Designing a minibinder against a ketosteroid isomerase-like protein

The binder covers a surface made mostly of beta strands on its target, a ketosteroid isomerase-like protein from Burkholderiales. Aromatic and aliphatic side chains lie among charged and polar ones on these strands, and several loops complete the site.

Target sequence: MKLANHATAAAAAVLGVMMVMPASAQPAAPLQALDRDPLTLQVAEAERAFARTMAQRDLAAFAQFVSEDALFFAGRKTQKGRAEVVAAWKRFFDGAQAPFSWAPDQVELAPGGQFAYSTGPVWGPDGKLISRFNTVWRLESPGVWRVLYDRGEALPCDCAKP

Starting binder, 75 residues: QGIDARVIQELIEFMRLLFERAPANDDDGDYQQRFDALLERFRKASKGKDPAEEAAIILQFFFEFIREARRRRQQ

In silico complex, binder last:
């Protein structure tokens, strides 16, 4: 009886570790209110792509989603326009780990197709639900949605129970 | 950075349309009066403001309206 068995056990242990890894901090909520409406799907995809810029640590891509007319709220402070928003958000793009992630779970489209509202959960790096985002989008050219308004909100105590 | 009067008008119309769609789950008589009161407060607060200040005011009202409507339906 020798050490030939440890290689087999090591392979099983590796698979077992993968099975116990926590669920990704990526969005899991289905887009159940987001049916086959092409504009609704465009907005949902724009929000997901916007969230991916944080996951990919890509501040330049993040900036491209921000309207020149944007208003971002951070507590009592308001960032007005792309330059102020990018300056305020730059530190969230420092380092290899994203400080939070998000995904849309609701999209509302204005009948004229020029504005949309999206909202959904925001998760910390450990996958805990920490807030909700609220985004108003403007269609600024064909196929180009940009964030006009961004505001997070604190969760009610009941929302902390997934 | 410029938000002009057209953007303000479009945001007001968006709030109105969301009011007409969202309150189907609520007794909407109360919501209509609150929307009209909200719009009056907006007009008073924004009088004499430049378009960027006016946009900030309308978007704050938009958020408060949507947050209250969602809170009532889902909580």
């Amino acid at each position: 009886m020798k050490l030939a068995n440890h290689a087999t056990a090591a392979a099983a242990a590796v698979l077992g570790v993968m099975m116990v890894m926590p669920a990704s901090a990526q969005p899991a909520a289905p887009l159940q209110a987001l049916d086959r409406d092409p504009l609704t799907l465009q907005v949902a995809e724009a929000e997901r792509a916007f969230a991916r810029t944080m996951a990919q640590r890509d501040l330049a891509a993040f900036a491209q989603f921000v309207s020149e007319d944007a208003l971002f709220f951070a507590g009592r402070k308001t960032q007005k326009g792309r330059a102020e928003v990018v300056a305020a958000w730059k530190r969230f793009f420092d380092g290899a780990q994203a400080p939070f992630s998000w995904a849309p779970d609701q999209v509302e489209l204005a009948p004229g197709g020029q504005f949309a509202y999206s909202t959904g959960p925001v998760w910390g790096p450990d996958g805990k639900l920490i807030s909700r985002f609220n985004t108003v989008w403007r269609l600024e050219s064909p196929g180009v949605w940009r964030v006009l308004y961004d505001r997070g909100e604190a969760l009610p105590c009941d929302c902390a129970k997934p | 950075q410029g938000i002009d009067a057209r953007v303000i008008q479009e945001l007001i119309e968006f709030m109105r349309l969301l009011f007409e769609r969202a309150p189907a789950n609520d007794d909407d008589g109360d919501y209509q009066q609150r929307f009209d009161a909200l719009l009056e407060r907006f007009r008073k607060a924004s009088k004499g403001k430049d378009p960027a200040e006016e946009a900030a005011i309308i978007l704050q009202f938009f958020f408060e309206f949507i947050r209250e409507a969602r809170r009532r339906r889902q909580q």

All structures and binding outcomes here are computed predictions, not laboratory measurements.

The binder starts with its first and third helices against the target. Helix 1 lies along target residues Glu108, Pro111, Phe115 and Tyr117, while helix 3 crosses target residues Phe73, Tyr149, Arg151 and Glu153. The binder's N-terminal loop reaches target Asp69. Each round makes one or more replacements in the best design so far.

Round 1. Glu64→Asp shortens an acidic side chain on helix 3 that has no steady contact with the target. The predicted verdict is beneficial, and the replacement is kept. Asp64 forms a salt bridge with target Arg151, and the binder shifts, with its Gln60 now hydrogen bonding to that arginine and its Leu18 meeting target Tyr117. The shorter side chain probably positions the charge better, outweighing some lost packing on target Val136 and Tyr149.

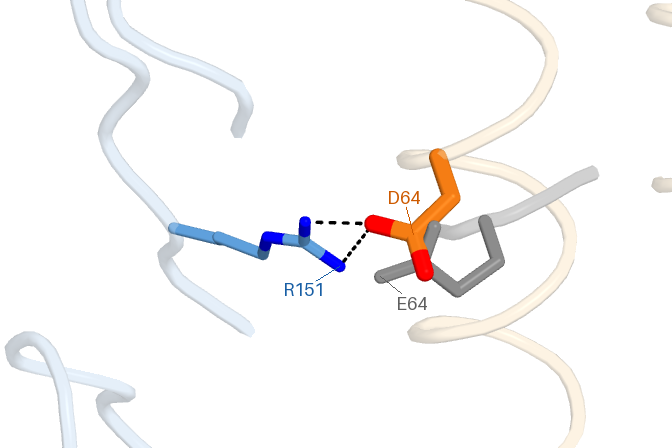
Glu64→Asp beside target Arg151, with the old side chain in gray, the new one in orange and the target residue in blue. Each close-up shows one of several predicted models, with close polar atoms joined by dashes; some don't hold up in repeat predictions, and the text doesn't count them.

Round 2. Phe14→Leu + Arg67→Ala alters both contacting helices. Binder Phe14 lies against target Glu108 to Ala110 and Phe115 to Tyr117, while binder Arg67 touches target Glu153 and sits near target Arg151. Predicted affinity improves on the best design so far, and both replacements are carried forward. Leu14 retains target Ala110 and Tyr117, and Ala67 retains target Glu153. Relief of repulsion between the two arginines is a plausible reason, but neither replacement can be credited separately.

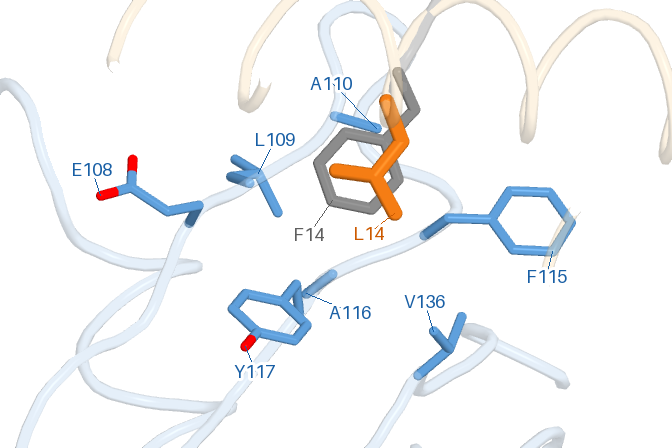
Phe14→Leu among target Glu108, Leu109, Ala110, Phe115, Ala116, Tyr117 and Val136.

Round 3. Asn25→Gln lengthens a binder loop residue that makes no lasting target contact. Interaction with the target is predicted to be essentially unaffected, so Asn25 stays. Gln25 finds no partner either, as one might expect when one amide replaces another away from the interface.

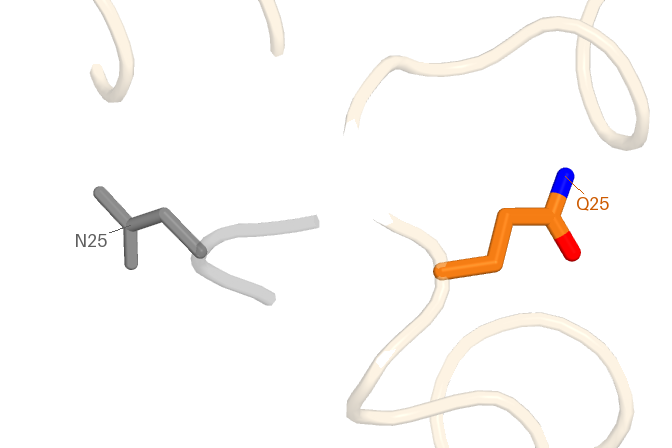
Asn25→Gln, with the old binder laid onto the new pose and no target residue near enough to draw.

Round 4. Leu59→Phe puts a ring on helix 3 where leucine rests against target Phe73 and Tyr149. With it included, the binder is expected to underperform the best design so far, and it is dropped. Phe59 keeps target Tyr149 but trades target Phe73 for Val136. The larger, flat side chain may fit this hydrophobic patch less well.

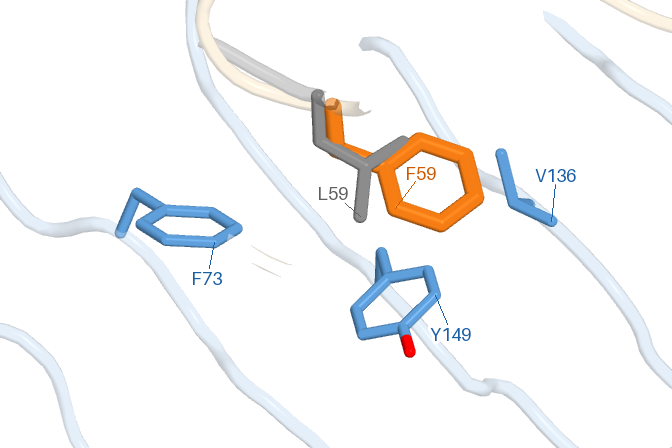
Leu59→Phe with target Phe73, Val136 and Tyr149.

Round 5. Arg21→Lys + Gln60→Ile changes two polar contacts. On helix 1, Arg21 forms a salt bridge with target Glu108; on helix 3, Gln60 touches target Phe73 and hydrogen bonds to target Arg151. According to the prediction, the pair makes the binder worse at holding the target, so it is set aside. Lys21 preserves the bridge, but Ile60 only grazes its two partners, and binder Ala67 leaves target Glu153. Isoleucine's side chain cannot hydrogen bond, making position 60 the likelier cause.

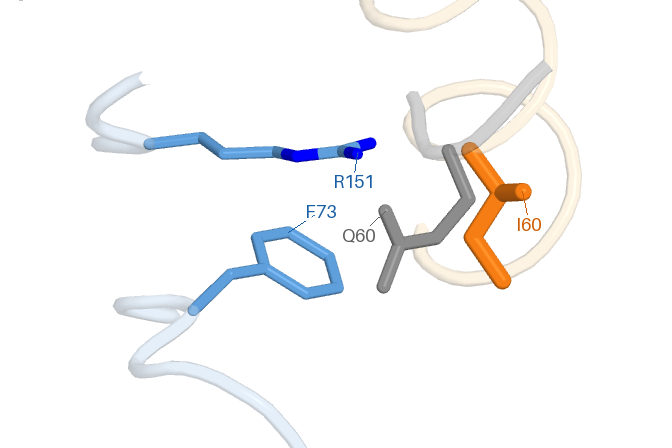
Gln60→Ile with target Phe73 and Arg151.

Round 6. Leu11→Phe enlarges a helix 1 residue that contacts target Phe115 and Tyr149. This binder is predicted to bind far less avidly than the best design so far and is discarded. Phe11 touches target Val136 and Tyr149, leaving Phe115. The binder shifts, its N-terminal contacts rearrange, and its Ala67 loses target Glu153, suggesting that the ring cannot fit without disturbing the wider interface.

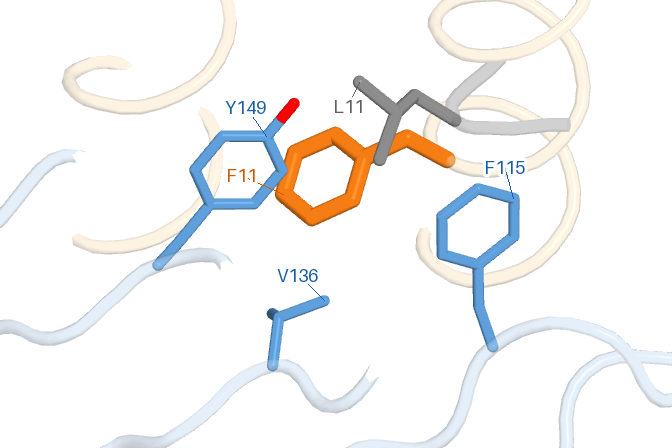
Leu11→Phe with target Phe115, Val136 and Tyr149.

Round 7. Gly2→Glu + Leu18→Ile + Asp64→Glu + Ala67→Arg changes four interface residues. The Gly2 backbone hydrogen bonds to target Asp69 and Arg138, Leu18 lies on target Glu108 and Tyr117, Asp64 pairs with target Arg151, and Ala67 touches target Glu153. The computed verdict is strongly detrimental, and none is kept. The binder cannot be placed reliably on the target, so there are no new contacts to interpret. Reversing two earlier replacements may contribute, but the blame cannot be divided.

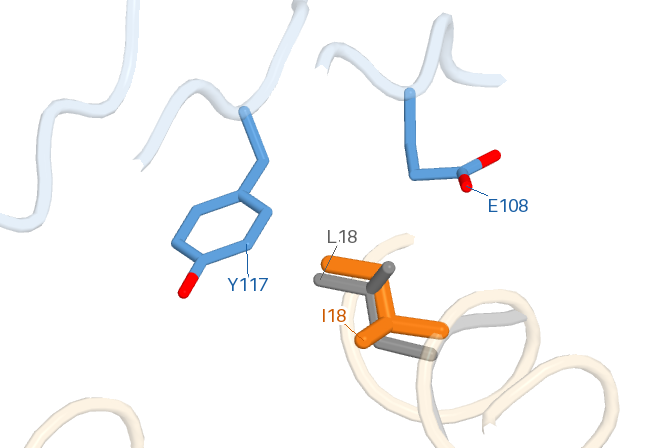
Leu18→Ile with target Glu108 and Tyr117.

Round 8. Phe63→Tyr + Ile66→Leu alters helix 3. Phe63 contacts target Phe73, Asn134 and Arg151, with a backbone hydrogen bond to the last, and Ile66 touches target Tyr117. Predicted affinity declines steeply from the best design so far, and the pair is rejected. In a shifted pose, Leu66 still meets target Tyr117, but Tyr63 lies against target Arg151 and Glu153 without the backbone bond. The added hydroxyl may not suit the ring's original site, though either replacement could contribute.

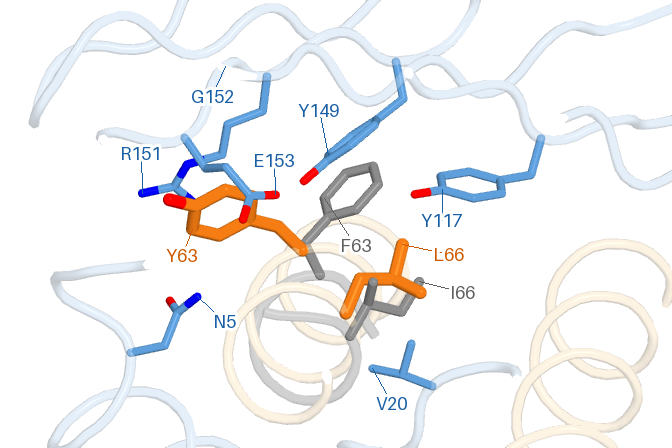
Phe63→Tyr + Ile66→Leu, with the old binder laid onto the new pose, near target residues including Tyr117, Tyr149, Arg151 and Glu153.

Round 9. Gly2→Asn adds a side chain where the binder's backbone hydrogen bonds to target Asp69 and Arg138. Interaction with the target is predicted to be strongly disfavoured, so glycine stays. Asn2 holds no steady contact, the pose moves, and binder Ile3 loses target Leu148. Glycine's small size and backbone freedom probably let this loop settle against the target.

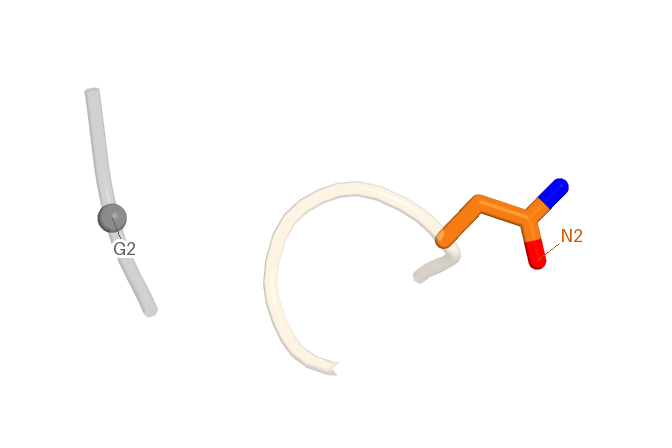
Gly2→Asn, with the old binder laid onto the new pose and no target residue close enough to show.

Round 10. Leu59→Ile moves the branch point of the side chain that touches target Phe73 and Tyr149. With isoleucine there, the binder is expected to outbind the best design so far, and it takes that place. Ile59 keeps both partners, while binder Phe63 gains target Tyr149 and binder Glu13 gains target Pro111. Unlike phenylalanine, isoleucine changes shape without adding bulk, which may help nearby residues pack.

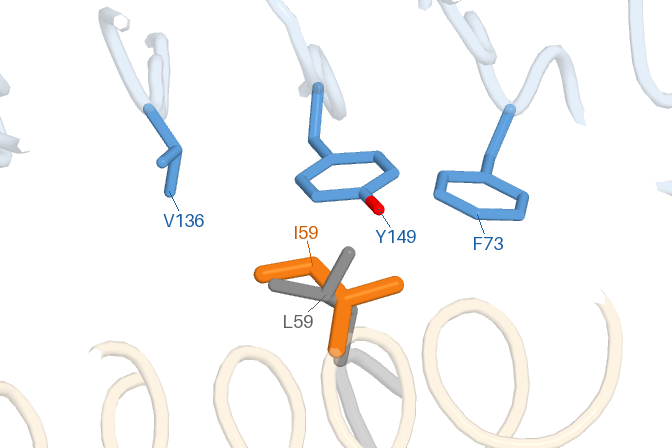
Leu59→Ile with target Phe73, Val136 and Tyr149.

Round 11. Asn25→Gln + Leu38→Phe + Arg72→Gln + Gln74→Ala spans a loop, helix 2 and the end of helix 3. Only Gln74 consistently touches the target, at Pro156. According to the prediction, the set makes the binder better at holding the target, and all four are kept. Ala74 still meets target Pro156 and the others remain off the interface. Some packing is lost, including binder Ile59 on target Phe73, so the contacts do not explain the gain.

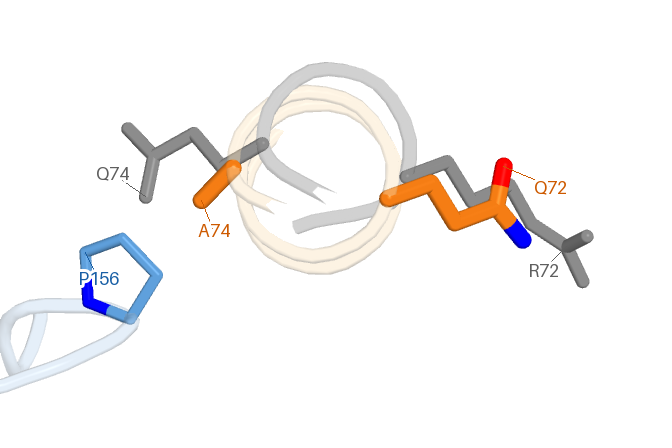
Gln74→Ala + Arg72→Gln with target Pro156.

Round 12. Leu17→Glu places a charge on helix 1 where leucine just brushes target Leu109. The modelled binder binds less avidly than the best design so far, and Leu17 stays. Glu17 reaches target Pro111 and helix 1 gains other contacts, but binder Gly2 loses both backbone hydrogen bonds and binder Ile3 leaves target Asp69. Loosening the N-terminal loop may cost more than the new packing returns.

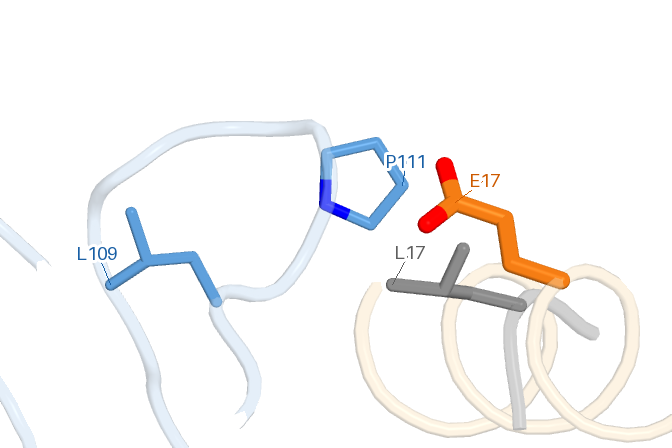
Leu17→Glu with target Leu109 and Pro111.

Round 13. Glu13→Asp + Arg21→Lys preserves both charges on helix 1. Glu13 only grazes target Pro111, and Arg21 forms a salt bridge with target Glu108. The predicted verdict is beneficial, and both are carried forward. Asp13 now rests on the proline, and Lys21 packs against the glutamate while keeping the bridge. The shorter side chains may fit more snugly. Neither is tested alone, but the result adds to the suspicion that Gln60→Ile causes the decline in round 5.

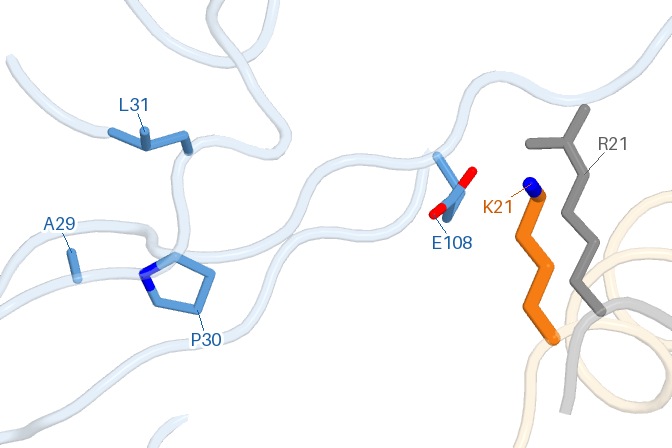
Arg21→Lys with target Ala29, Pro30, Leu31 and Glu108.

Round 14. Glu20→Lys reverses the charge of a helix 1 residue with no regular target partner. Computed affinity declines from the best design so far, so Glu20 remains. Lys20 has no partner either, and binder Ile59 regains target Phe73. These contacts do not account for the decline.

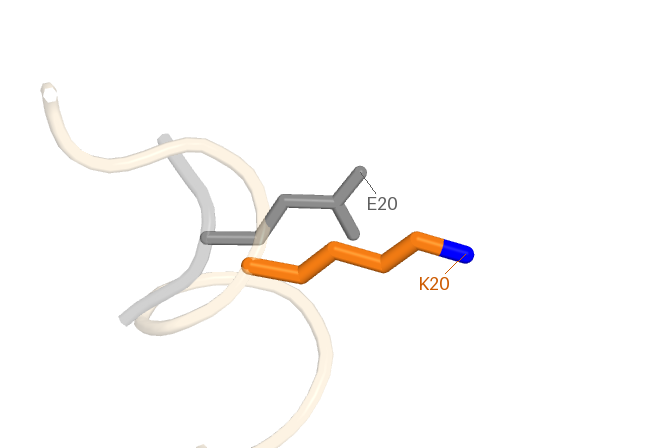
Glu20→Lys, with no target residue near enough to draw.

Round 15. Ala56→Glu introduces an acid on helix 3 where alanine lightly touches target Leu71 and Phe73. Interaction is predicted to be strongly disfavoured, and the replacement is dropped. Glu56 lies against target Leu71 and forms a salt bridge with target Lys80, but binder Leu11 loses target Phe115 and binder Arg71 loses target Pro156. Fitting a larger, charged group beside hydrophobic residues probably costs more than the bridge supplies.

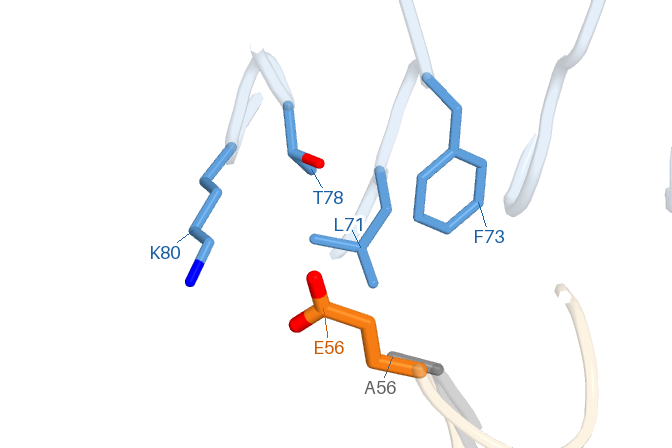
Ala56→Glu with target Leu71, Phe73, Thr78 and Lys80.

Round 16. Gly29→Lys + Ala56→Glu changes a binder loop glycine with no steady target contact, along with the same alanine beside target Leu71 and Phe73. With both included, the binder is expected to fall far short of the best design so far, and neither is kept. Lys29 stays off the target. Glu56 again pairs with target Lys80, while the binder's N-terminal loop loses contacts with target Asp69 and Arg138. Given round 15, Glu56 is the likely cause.

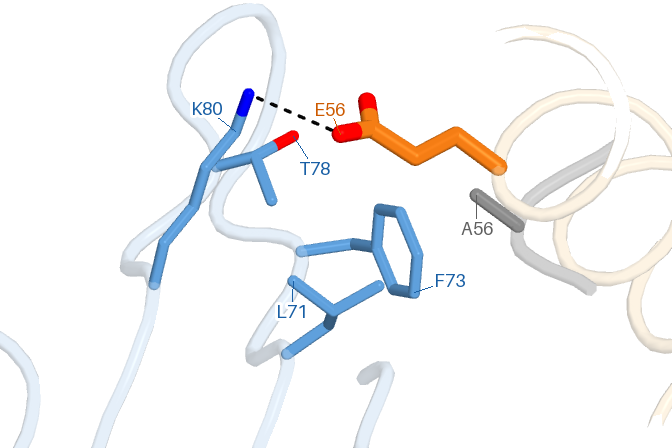
Ala56→Glu beside target Leu71, Phe73, Thr78 and Lys80.

Round 17. Leu18→Val shortens the helix 1 side chain lying on target Glu108 and Tyr117. According to the prediction, this makes the binder worse at holding the target, so leucine stays. Val18 keeps both partners and other binder residues gain packing, so the contacts offer no clear explanation. Valine may fill the space less fully or suit the helix less well.

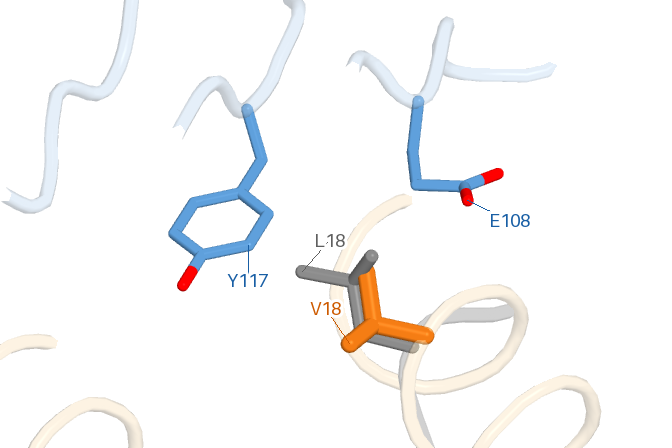
Leu18→Val with target Glu108 and Tyr117.

Round 18. Ile66→Leu reshapes a helix 3 residue that now only skims target Tyr117, Asn134 and Glu153. The binder is predicted to bind less avidly than the best design so far, and Ile66 stays. Leu66 settles on target Tyr117, but binder Leu11 loses target Phe115 and binder Arg71 loses target Pro156. Closer local packing may come at the expense of distant contacts. The decline is smaller than in round 8, hinting that Tyr63 adds its own penalty there, although the surrounding designs differ.

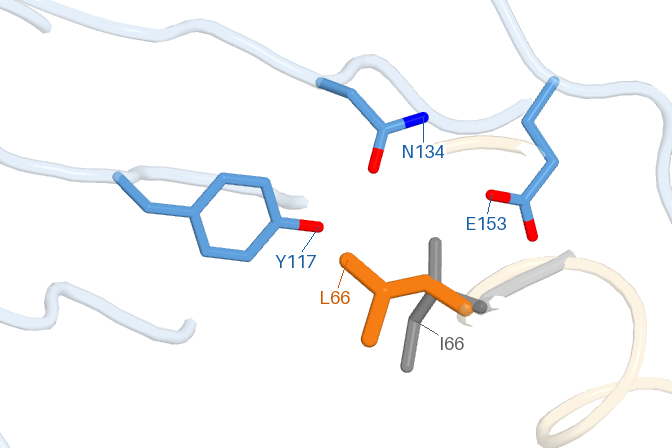
Ile66→Leu with target Tyr117, Asn134 and Glu153.

The best design overall comes from round 13 and carries the replacements of rounds 1, 2, 10, 11 and 13. It is predicted to bind far better than the starting design, and its interface is modelled with confidence.

Final binder: QGIDARVIQELIDLMRLLFEKAPAQDDDGDYQQRFDAFLERFRKASKGKDPAEEAAIIIQFFFDFIAEARRQRAQ

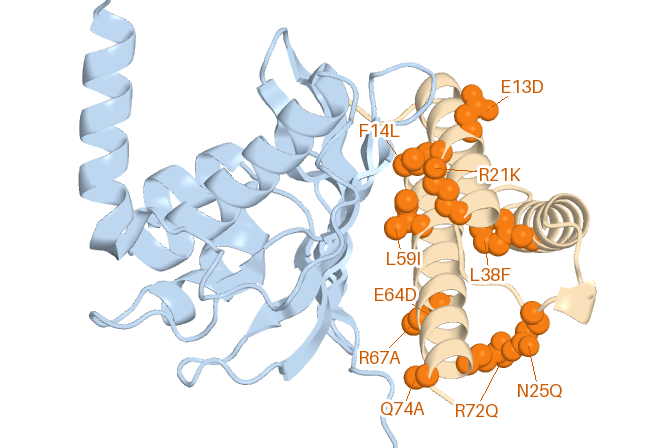
The final complex, with the target in pale blue, the binder in pale orange and the side chains that differ from the start as orange spheres.

The predictions favour a hydrophobic centre with closely matched side chain sizes. On helix 1, aliphatic Leu11, Leu14 and Leu18 cover target Phe115, Ala110 and Tyr117. On helix 3, Ile59 meets target Tyr149, Phe62 meets target Tyr117, and Phe63 spans target Phe73, Asn134, Val136 and Arg151. Isoleucine is preferred to leucine at binder positions 59 and 66.

Around that centre, the favoured design pairs binder Asp64 with target Arg151 and binder Lys21 with target Glu108, keeping a polar Gln60 and a small Ala67 on helix 3. Binder Arg70, never varied, forms a salt bridge with target Glu153 and hydrogen bonds to target Tyr117, Thr119 and Asn134. At the N-terminus, binder Gly2 lays its backbone against target Asp69 and Arg138.

In the binder, the predictions argue against phenylalanine at 11 or 59, valine at 18, glutamate at 17 or 56, lysine at 20, and replacing Gly2. They also warn against judging a replacement by its own new contacts, since even an added salt bridge can accompany a large predicted loss in binding.